Tuning a helical minibinder against a putative NADPH:quinone reductase

The starting design is a 72-residue minibinder that lays two helices against a largely helical surface of its target, a putative NADPH:quinone reductase from Pseudomonadota. Structures and outcomes here are all computed, so each call rests on a prediction rather than an assay.

Target sequence: MPKGFDAVEAAAITTAGLTAWRSLVADGGLKAGDTVLALGTGGVSIWALQIAKLMGATVAITSSFDEKLERASALGADFTINYREHKDWGSAVRQWTGGRGVDHVVEVGGPGTLAQSIDAVRVGGHISLVGVLTGIGGGLPTAALMAKQARLQGLIVGSRRQQQDFVRALDGGAIRPVIDRRFPLEQLAEAFRFDASGSHFGKVGVEW

Starting design: SREELEAILRTLQAMEAELQEMLAFFERMRRNADELGLSPKQRQIVRNLIASTRDLIEMVREMIREVREALS

Modelled complex:
Amino acid sequence: MPKGFDAVEAAAITTAGLTAWRSLVADGGLKAGDTVLALGTGGVSIWALQIAKLMGATVAITSSFDEKLERASALGADFTINYREHKDWGSAVRQWTGGRGVDHVVEVGGPGTLAQSIDAVRVGGHISLVGVLTGIGGGLPTAALMAKQARLQGLIVGSRRQQQDFVRALDGGAIRPVIDRRFPLEQLAEAFRFDASGSHFGKVGVEW
Amino acid sequence: SREELEAILRTLQAMEAELQEMLAFFERMRRNADELGLSPKQRQIVRNLIASTRDLIEMVREMIREVREALS
Repeated sequence: MPKGFDAVEAAAITTAGLTAWRSLVADGGLKAGDTVLALGTGGVSIWALQIAKLMGATVAITSSFDEKLERASALGADFTINYREHKDWGSAVRQWTGGRGVDHVVEVGGPGTLAQSIDAVRVGGHISLVGVLTGIGGGLPTAALMAKQARLQGLIVGSRRQQQDFVRALDGGAIRPVIDRRFPLEQLAEAFRFDASGSHFGKVGVEW
Repeated sequence: SREELEAILRTLQAMEAELQEMLAFFERMRRNADELGLSPKQRQIVRNLIASTRDLIEMVREMIREVREALS
């Protein structure tokens, strides 16, 4: 078995779950009846989908691949949109809500997507900035953010260094754990593995 | 090195603590499923999330145990 595969996957699953939970529940105040936009179909977004559906929310999800969107729908997504086919996906999501906008955005993209996330969010809504897959630089659309009266909250759980520490703990010579497969964890891992280019090592693998 | 192992231990302990908070939240939802009016689908989701979170906690606890043993 490749040394880094299971360890990298385990780290990614753990940190994605913690990120989604904190974004929506611990810090986000998600309530039943809320609407959520999750960007992409990566691990954070898949955890967020399941948590949001548990909480009684309706969920929109974006991806660049129709196959991933079909899988997200099977997991309970209420609205899916391919952002390569719909360049104005922020507006489309807002229209899906009847013009109101979503209560929460799980924002993994950063500066390249933020303007549309602000368009999608409702007045007074919450944007959890949990990733910068489109880069770390760029302008903040301050007027649009102000007009929405939105909260923009930065959040880092499972930094690259923490994920590397986790992998070293699993793969290091000082640690020889037996990773016991469990049916529910394997189902979640399988959903995560179908995220194309999901490796954190070497590059950001989440497409949008 | 001992310093690297201690850093790993702190990371793992922080992760376990938050996973325990997650688990407690999901468990509370499951216990109050009738009062919360959870649908059959929501009940299935919460059972799956509980099982997944428990699996992650067990894995992290085993890793903590092994790091502590290496430090002793």

Along the binder's first helix, Met15, Glu18, Leu19 and Met22 gather around target Leu18, while Phe25, Phe26 and Met29 cover a hydrophobic patch made of target Trp21, Ile51, Leu54 and Met55. The second helix runs back alongside, from binder Gln42 on target Leu54, past target Trp47, to binder Met59 on target Ala10. Each mutant is made from, and compared with, the best design so far, which I call the parent.

Put simply, A51E is predicted to make the binder stick about as tightly as before. Neither alanine nor glutamate at this second-helix position keeps a steady contact with the target, which probably explains why the charge is tolerated. The parent stays.

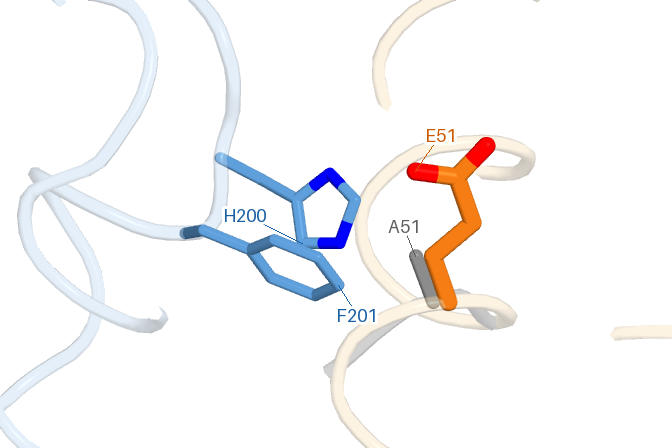
A51E near target His200 and Phe201, with the old side chain in gray, the new one in orange and target residues in blue. Here and below, any dashes link polar atoms that lie close in one sampled model; the discussion ignores those that don't recur across predictions.

Against the target, the F26L mutant performs far worse than the parent in the prediction. Binder Phe26 rests on target Trp21, Ile51 and Leu54, and with leucine there the binder cannot be placed reliably. Leucine is still hydrophobic, so the ring's size and flat shape seem to matter.

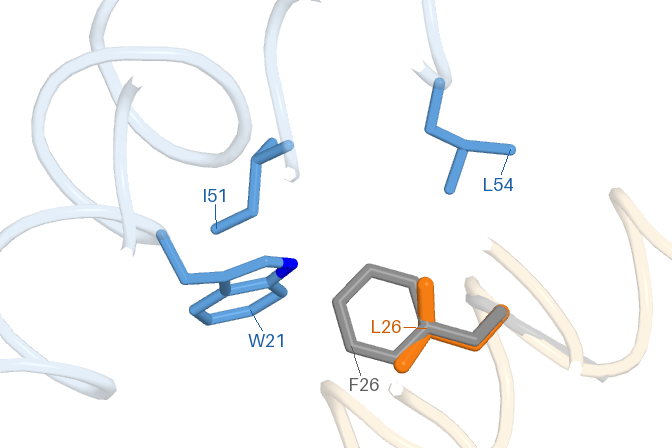
F26L with target Trp21, Ile51 and Leu54.

Q42Y renders the binder far less potent in modelled binding. Binder Gln42 lies against target Leu54 and hydrogen-bonds to its backbone, whereas the mutant has no trustworthy pose. A bulky, rigid tyrosine probably cannot put a donor where the glutamine amide does.

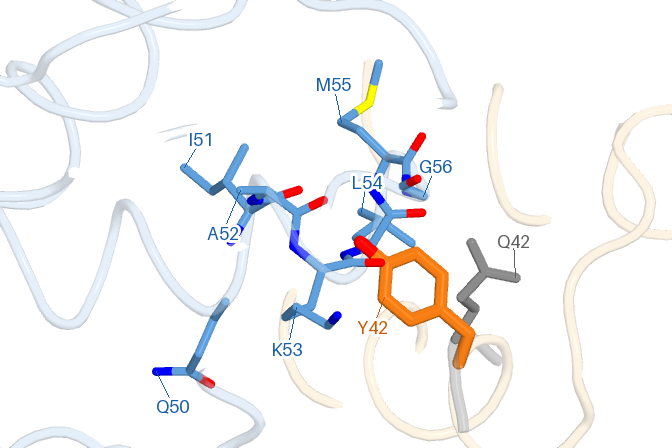
Q42Y beside the target stretch from Gln50 to Gly56.

For M15F+V60P, the computed call is greatly weakened binding. In the parent, binder Met15 touches target Leu18 and binder Val60 has no regular partner; the mutant's placement is uncertain. Proline may disrupt the second helix, or phenylalanine may crowd the interface, and this pair cannot separate the two.

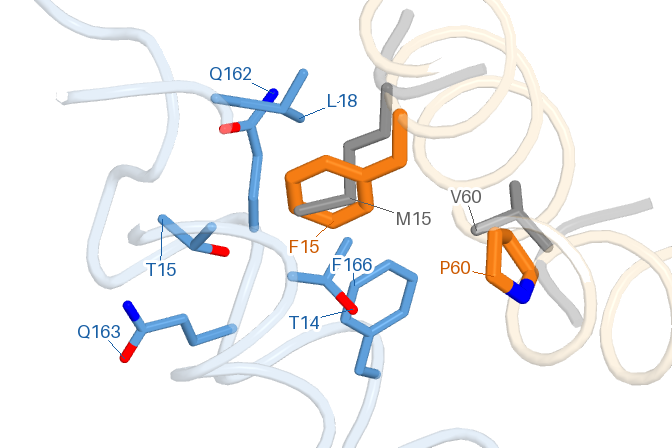
M15F+V60P, with target residues including Thr14, Leu18 and Gln162.

Against the parent, L12H+T53K is predicted to leave a far poorer binder. Binder Leu12 makes no lasting target contact and binder Thr53 only grazes target Trp47, yet the mutant finds no convincing pose. Histidine might disturb the binder's own packing, or lysine might bring charge into a greasy site, but both are guesses.

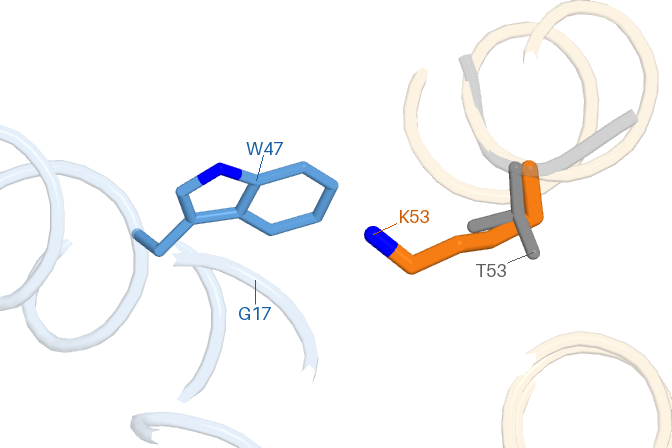
T53K with target Gly17 and Trp47.

E18Q gives essentially no change in predicted binding. Binder Glu18 contacts target Leu18, Trp21 and Arg22, forming a salt bridge with the arginine. Glutamine keeps only target Leu18, and binder Met15 slips off that same leucine. The salt bridge looks dispensable here, though the edit is not adopted.

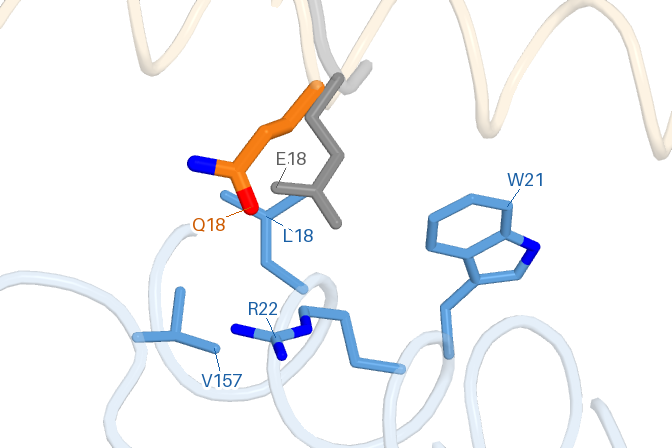
E18Q with target Leu18, Trp21 and Arg22.

In short, F26G+N48Y is expected to make the binder stick far less tightly. Glycine removes the ring that sits on target Trp21, Ile51 and Leu54, tyrosine replaces an asparagine with no steady target contact, and no reliable complex emerges. Given F26L, I suspect the missing ring, although neither edit is tested alone.

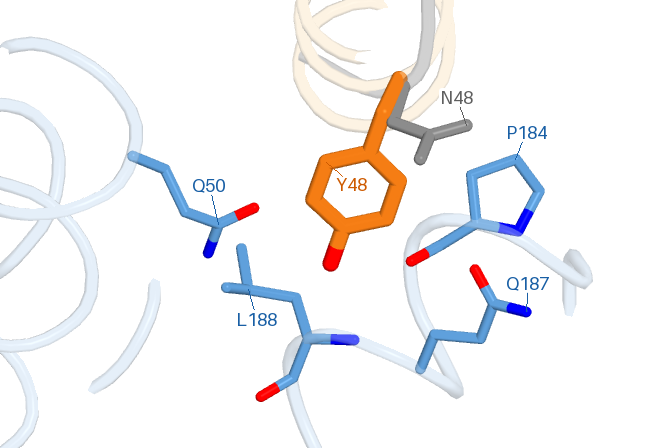
N48Y near target Gln50, Pro184, Gln187 and Leu188.

The E21V+S52M mutant performs better than the parent in the prediction, and both edits are carried forward. Binder Val21 only brushes target Trp21, as the glutamate does, and binder Met52 takes over serine's contact with target Trp47. The pose shifts, so that binder Glu62 gains a salt bridge to target Arg181 and binder Met22 leaves target Gly17. Methionine plausibly suits an indole better than a small polar serine does, but the credit belongs to the pair.

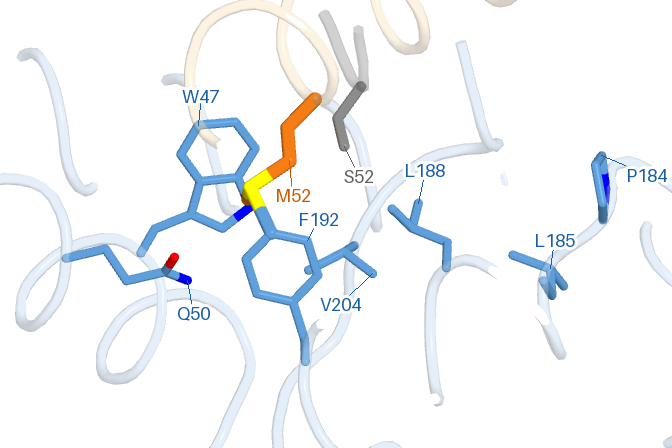
S52M with target Trp47, Gln50 and nearby residues including Leu185.

F25W renders the binder much less potent in predicted binding. Binder Phe25 now lies against target Trp21, Val25 and Met55. Tryptophan loses the valine, and the shifted pose loosens binder Glu62's packing on target Arg181. The larger ring probably fits this hydrophobic patch poorly.

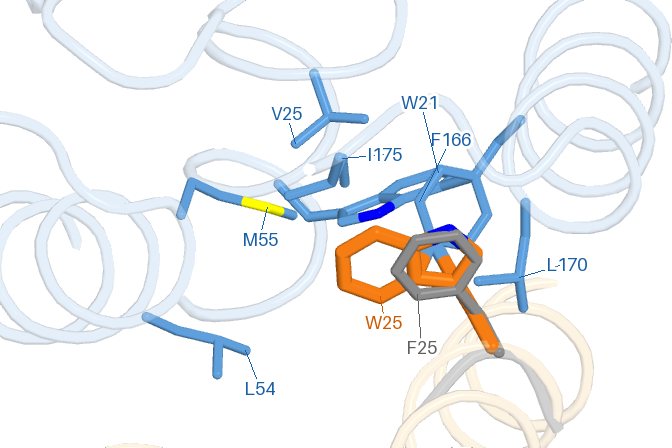
F25W with target Trp21, Val25 and Met55.

For E18D, the computed call is weaker binding than the parent's. Aspartate keeps target Leu18 but gives up target Trp21 and the salt bridge to Arg22. As the pose moves, binder Met22 gains target Gly17 and Trp47, while binder Glu62 loses target Arg181. Glutamine shed the same local contacts harmlessly in the earlier parent, so the shorter side chain or aspartate's poor helix propensity is a likelier cause than the broken Arg22 bridge alone.

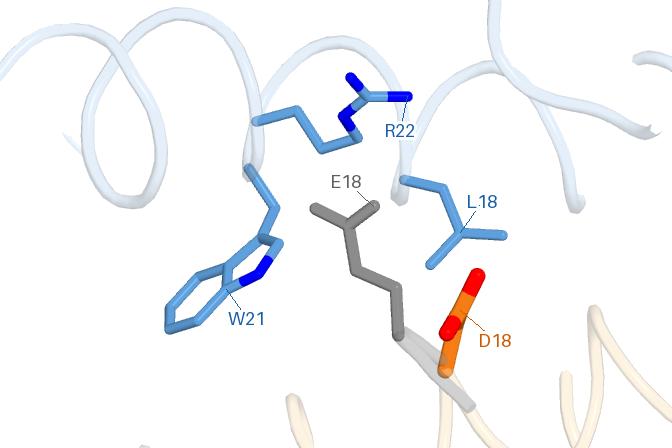
E18D with target Leu18, Trp21 and Arg22.

Against the parent, I8H+L56I is predicted to leave a poorer binder. Binder His8 reaches target Asp165 and Arg168, where isoleucine has no steady contact. Binder Leu56 spans target Ile13, Thr14 and Trp47, but its replacement keeps only the tryptophan, and in the shifted pose binder Glu18 leaves target Trp21. A beta-branched side chain may fit position 56 badly, though the histidine could share the blame.

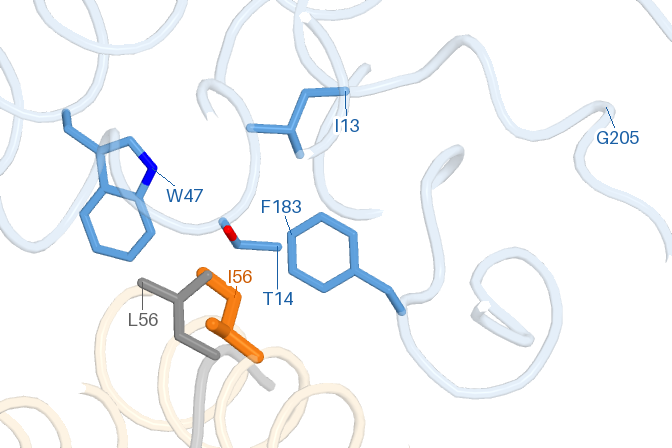
L56I with target Ile13, Thr14 and Trp47.

L38A gives a worse binder in the model. Binder Leu38, in the loop between the helices, just skims target Leu54, and alanine loses even that. The binder resettles, its Thr11 gaining target Gln162 and a hydrogen bond to Asp165, while its Met59 and Glu62 lose target Phe5 and Arg181 respectively. The leucine may help hold the turn in shape.

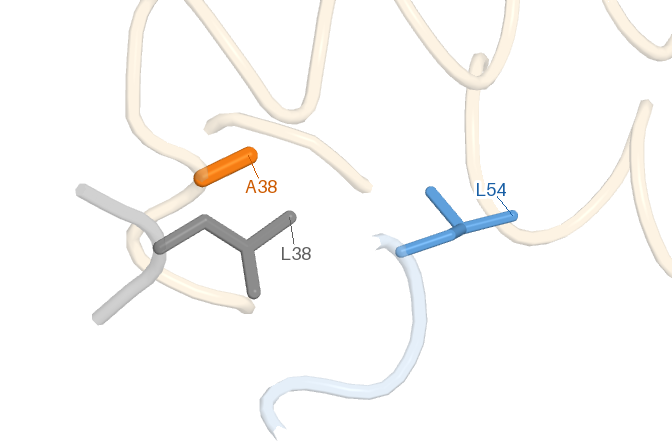
L38A beside target Leu54.

Put simply, F26W is predicted to make the binder stick far less tightly. Tryptophan keeps phenylalanine's partners, target Trp21, Ile51 and Leu54, but the pose changes. Binder Glu18 gains a hydrogen bond to target Trp21, while binder Met59 and Glu62 again lose target Phe5 and Arg181. With both smaller and larger residues faring badly, this site appears sized for phenylalanine.

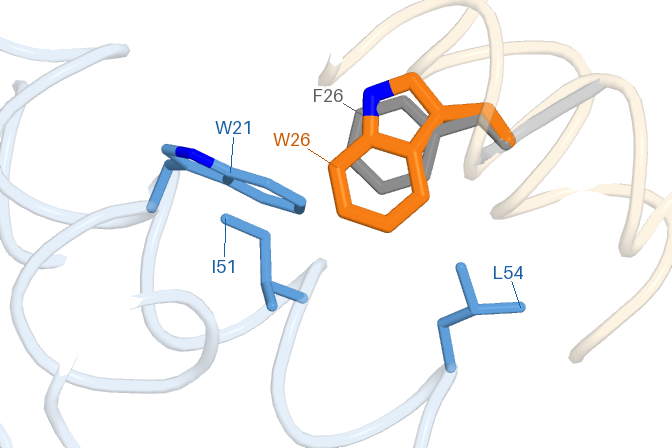
F26W with target Trp21, Ile51 and Leu54.

Against the target, the M29Y mutant is computed to perform better, and it becomes the parent. Tyrosine covers target Leu54 and Met55, as methionine does. In the adjusted pose, binder Lys41 and Gln42 gain hydrogen bonds to the backbones of target Ala74 and Lys53 respectively, although Gln42 stops packing against target Leu54. The ring may seat this end of the binder more favorably. Binder Glu62 loses its salt bridge to target Arg181, so that bridge seems inessential.

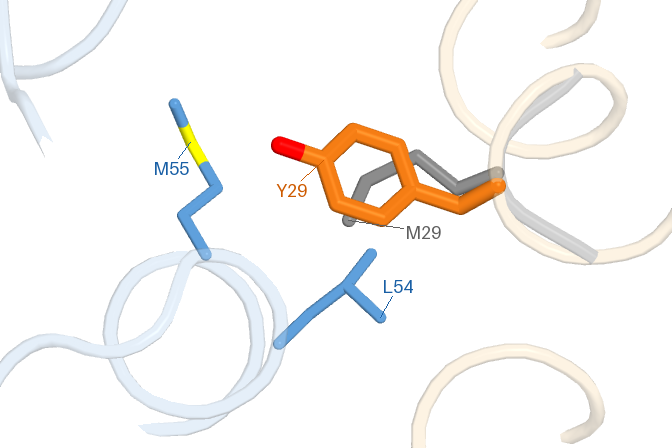
M29Y with target Leu54 and Met55.

I8V+I45L renders the binder neither clearly more nor less potent in predicted binding. Binder Val8 picks up target Asp165, and binder Leu45 adds target Lys53 to isoleucine's partners, Gln50 and Leu54. The pose shifts, bringing binder Met52 onto target Pro184, Leu185 and Leu188 but breaking binder Lys41's hydrogen bond. The added contacts bring no net benefit, and the parent stays.

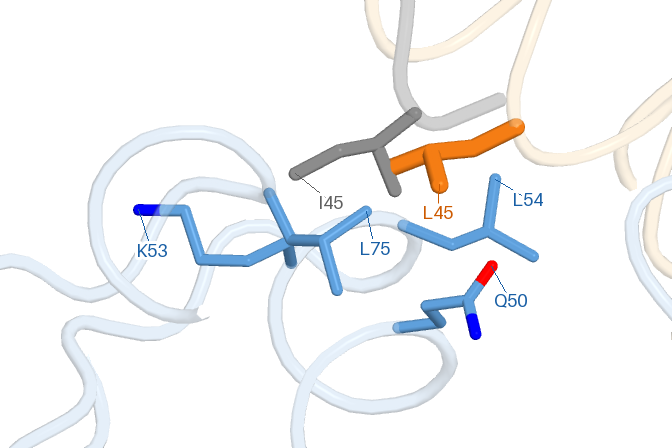
I45L with target Gln50, Lys53, Leu54 and Leu75.

For M59E, the computed call is weakened binding. Binder Met59 lightly touches target Ala10 and Thr14 in this parent, whereas glutamate holds no steady contact. Even this marginal site may prefer a nonpolar side chain to a charge that is costly to strip of water.

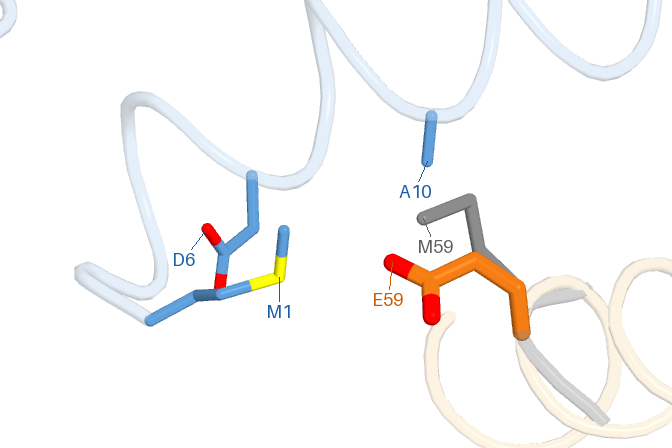
M59E near target Met1, Asp6 and Ala10.

Against the parent, F25Y is predicted to leave a poorer binder. Tyrosine keeps target Trp21 and Val25 but loses Met55 as the pose shifts. Together with F25W, this suggests that the patch has little tolerance for extra bulk or a polar group on the ring.

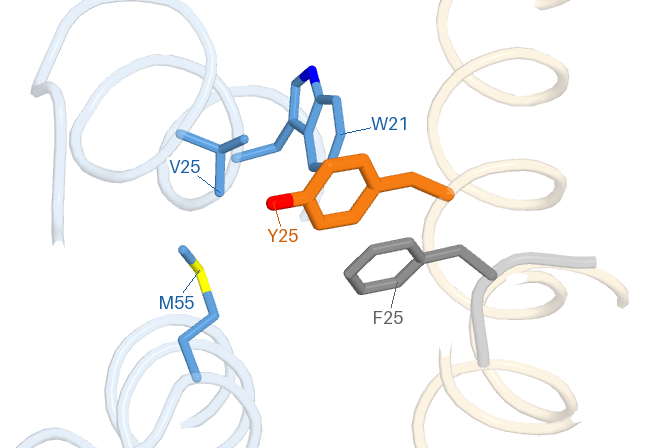
F25Y with target Trp21, Val25 and Met55.

I8L gives a better predicted binder, and the edit is kept. Neither isoleucine nor leucine at binder position 8 steadily touches the target, so the contacts do not explain the gain. Leucine's greater helix propensity is one possibility.

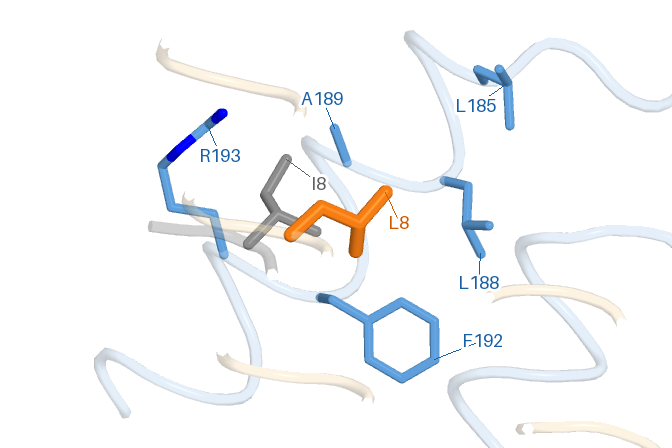
I8L with target Leu185, Leu188, Phe192 and their neighbors.

The best design overall is therefore I8L+E21V+M29Y+S52M, which has a confidently modelled interface and is predicted to bind far better than the start.

Final design: SREELEALLRTLQAMEAELQVMLAFFERYRRNADELGLSPKQRQIVRNLIAMTRDLIEMVREMIREVREALS

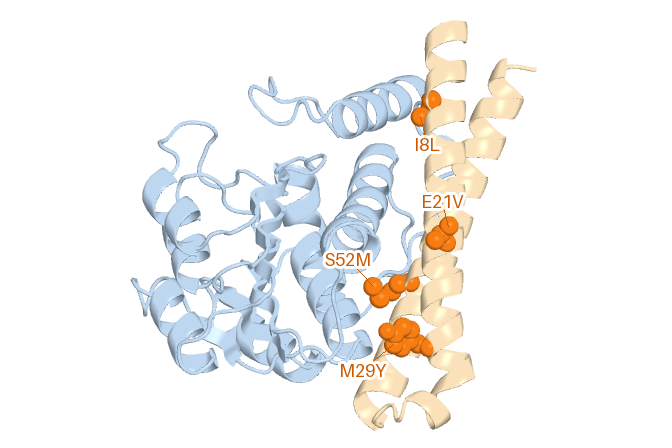
The final complex, with the target in pale blue, the binder in pale orange and the side chains that differ from the start as orange spheres.

The predictions favor a closely fitted hydrophobic face across target Leu18, Trp21, Trp47, Ile51, Leu54 and Met55. On the binder's first helix, that means phenylalanine at 25 and 26 and tyrosine at 29, with Met15, Leu19 and Met22 around target Leu18. Binder position 18 accepts glutamate or glutamine. On the second helix, binder Lys41 and Gln42 hydrogen-bond to the target backbone, while Ile45, Val46, Leu49, Met52, Leu56 and Met59 supply nonpolar packing, though several of these are never varied and Met52 is tested only alongside Val21. Away from the main contacts, leucine is favored at binder positions 8 and 38.

The predictions argue against resizing either phenylalanine, or placing tyrosine at binder position 42, aspartate at 18 or glutamate at 59. Proline within a helix and lysine near target Trp47 are also suspect, although that evidence comes only from paired edits.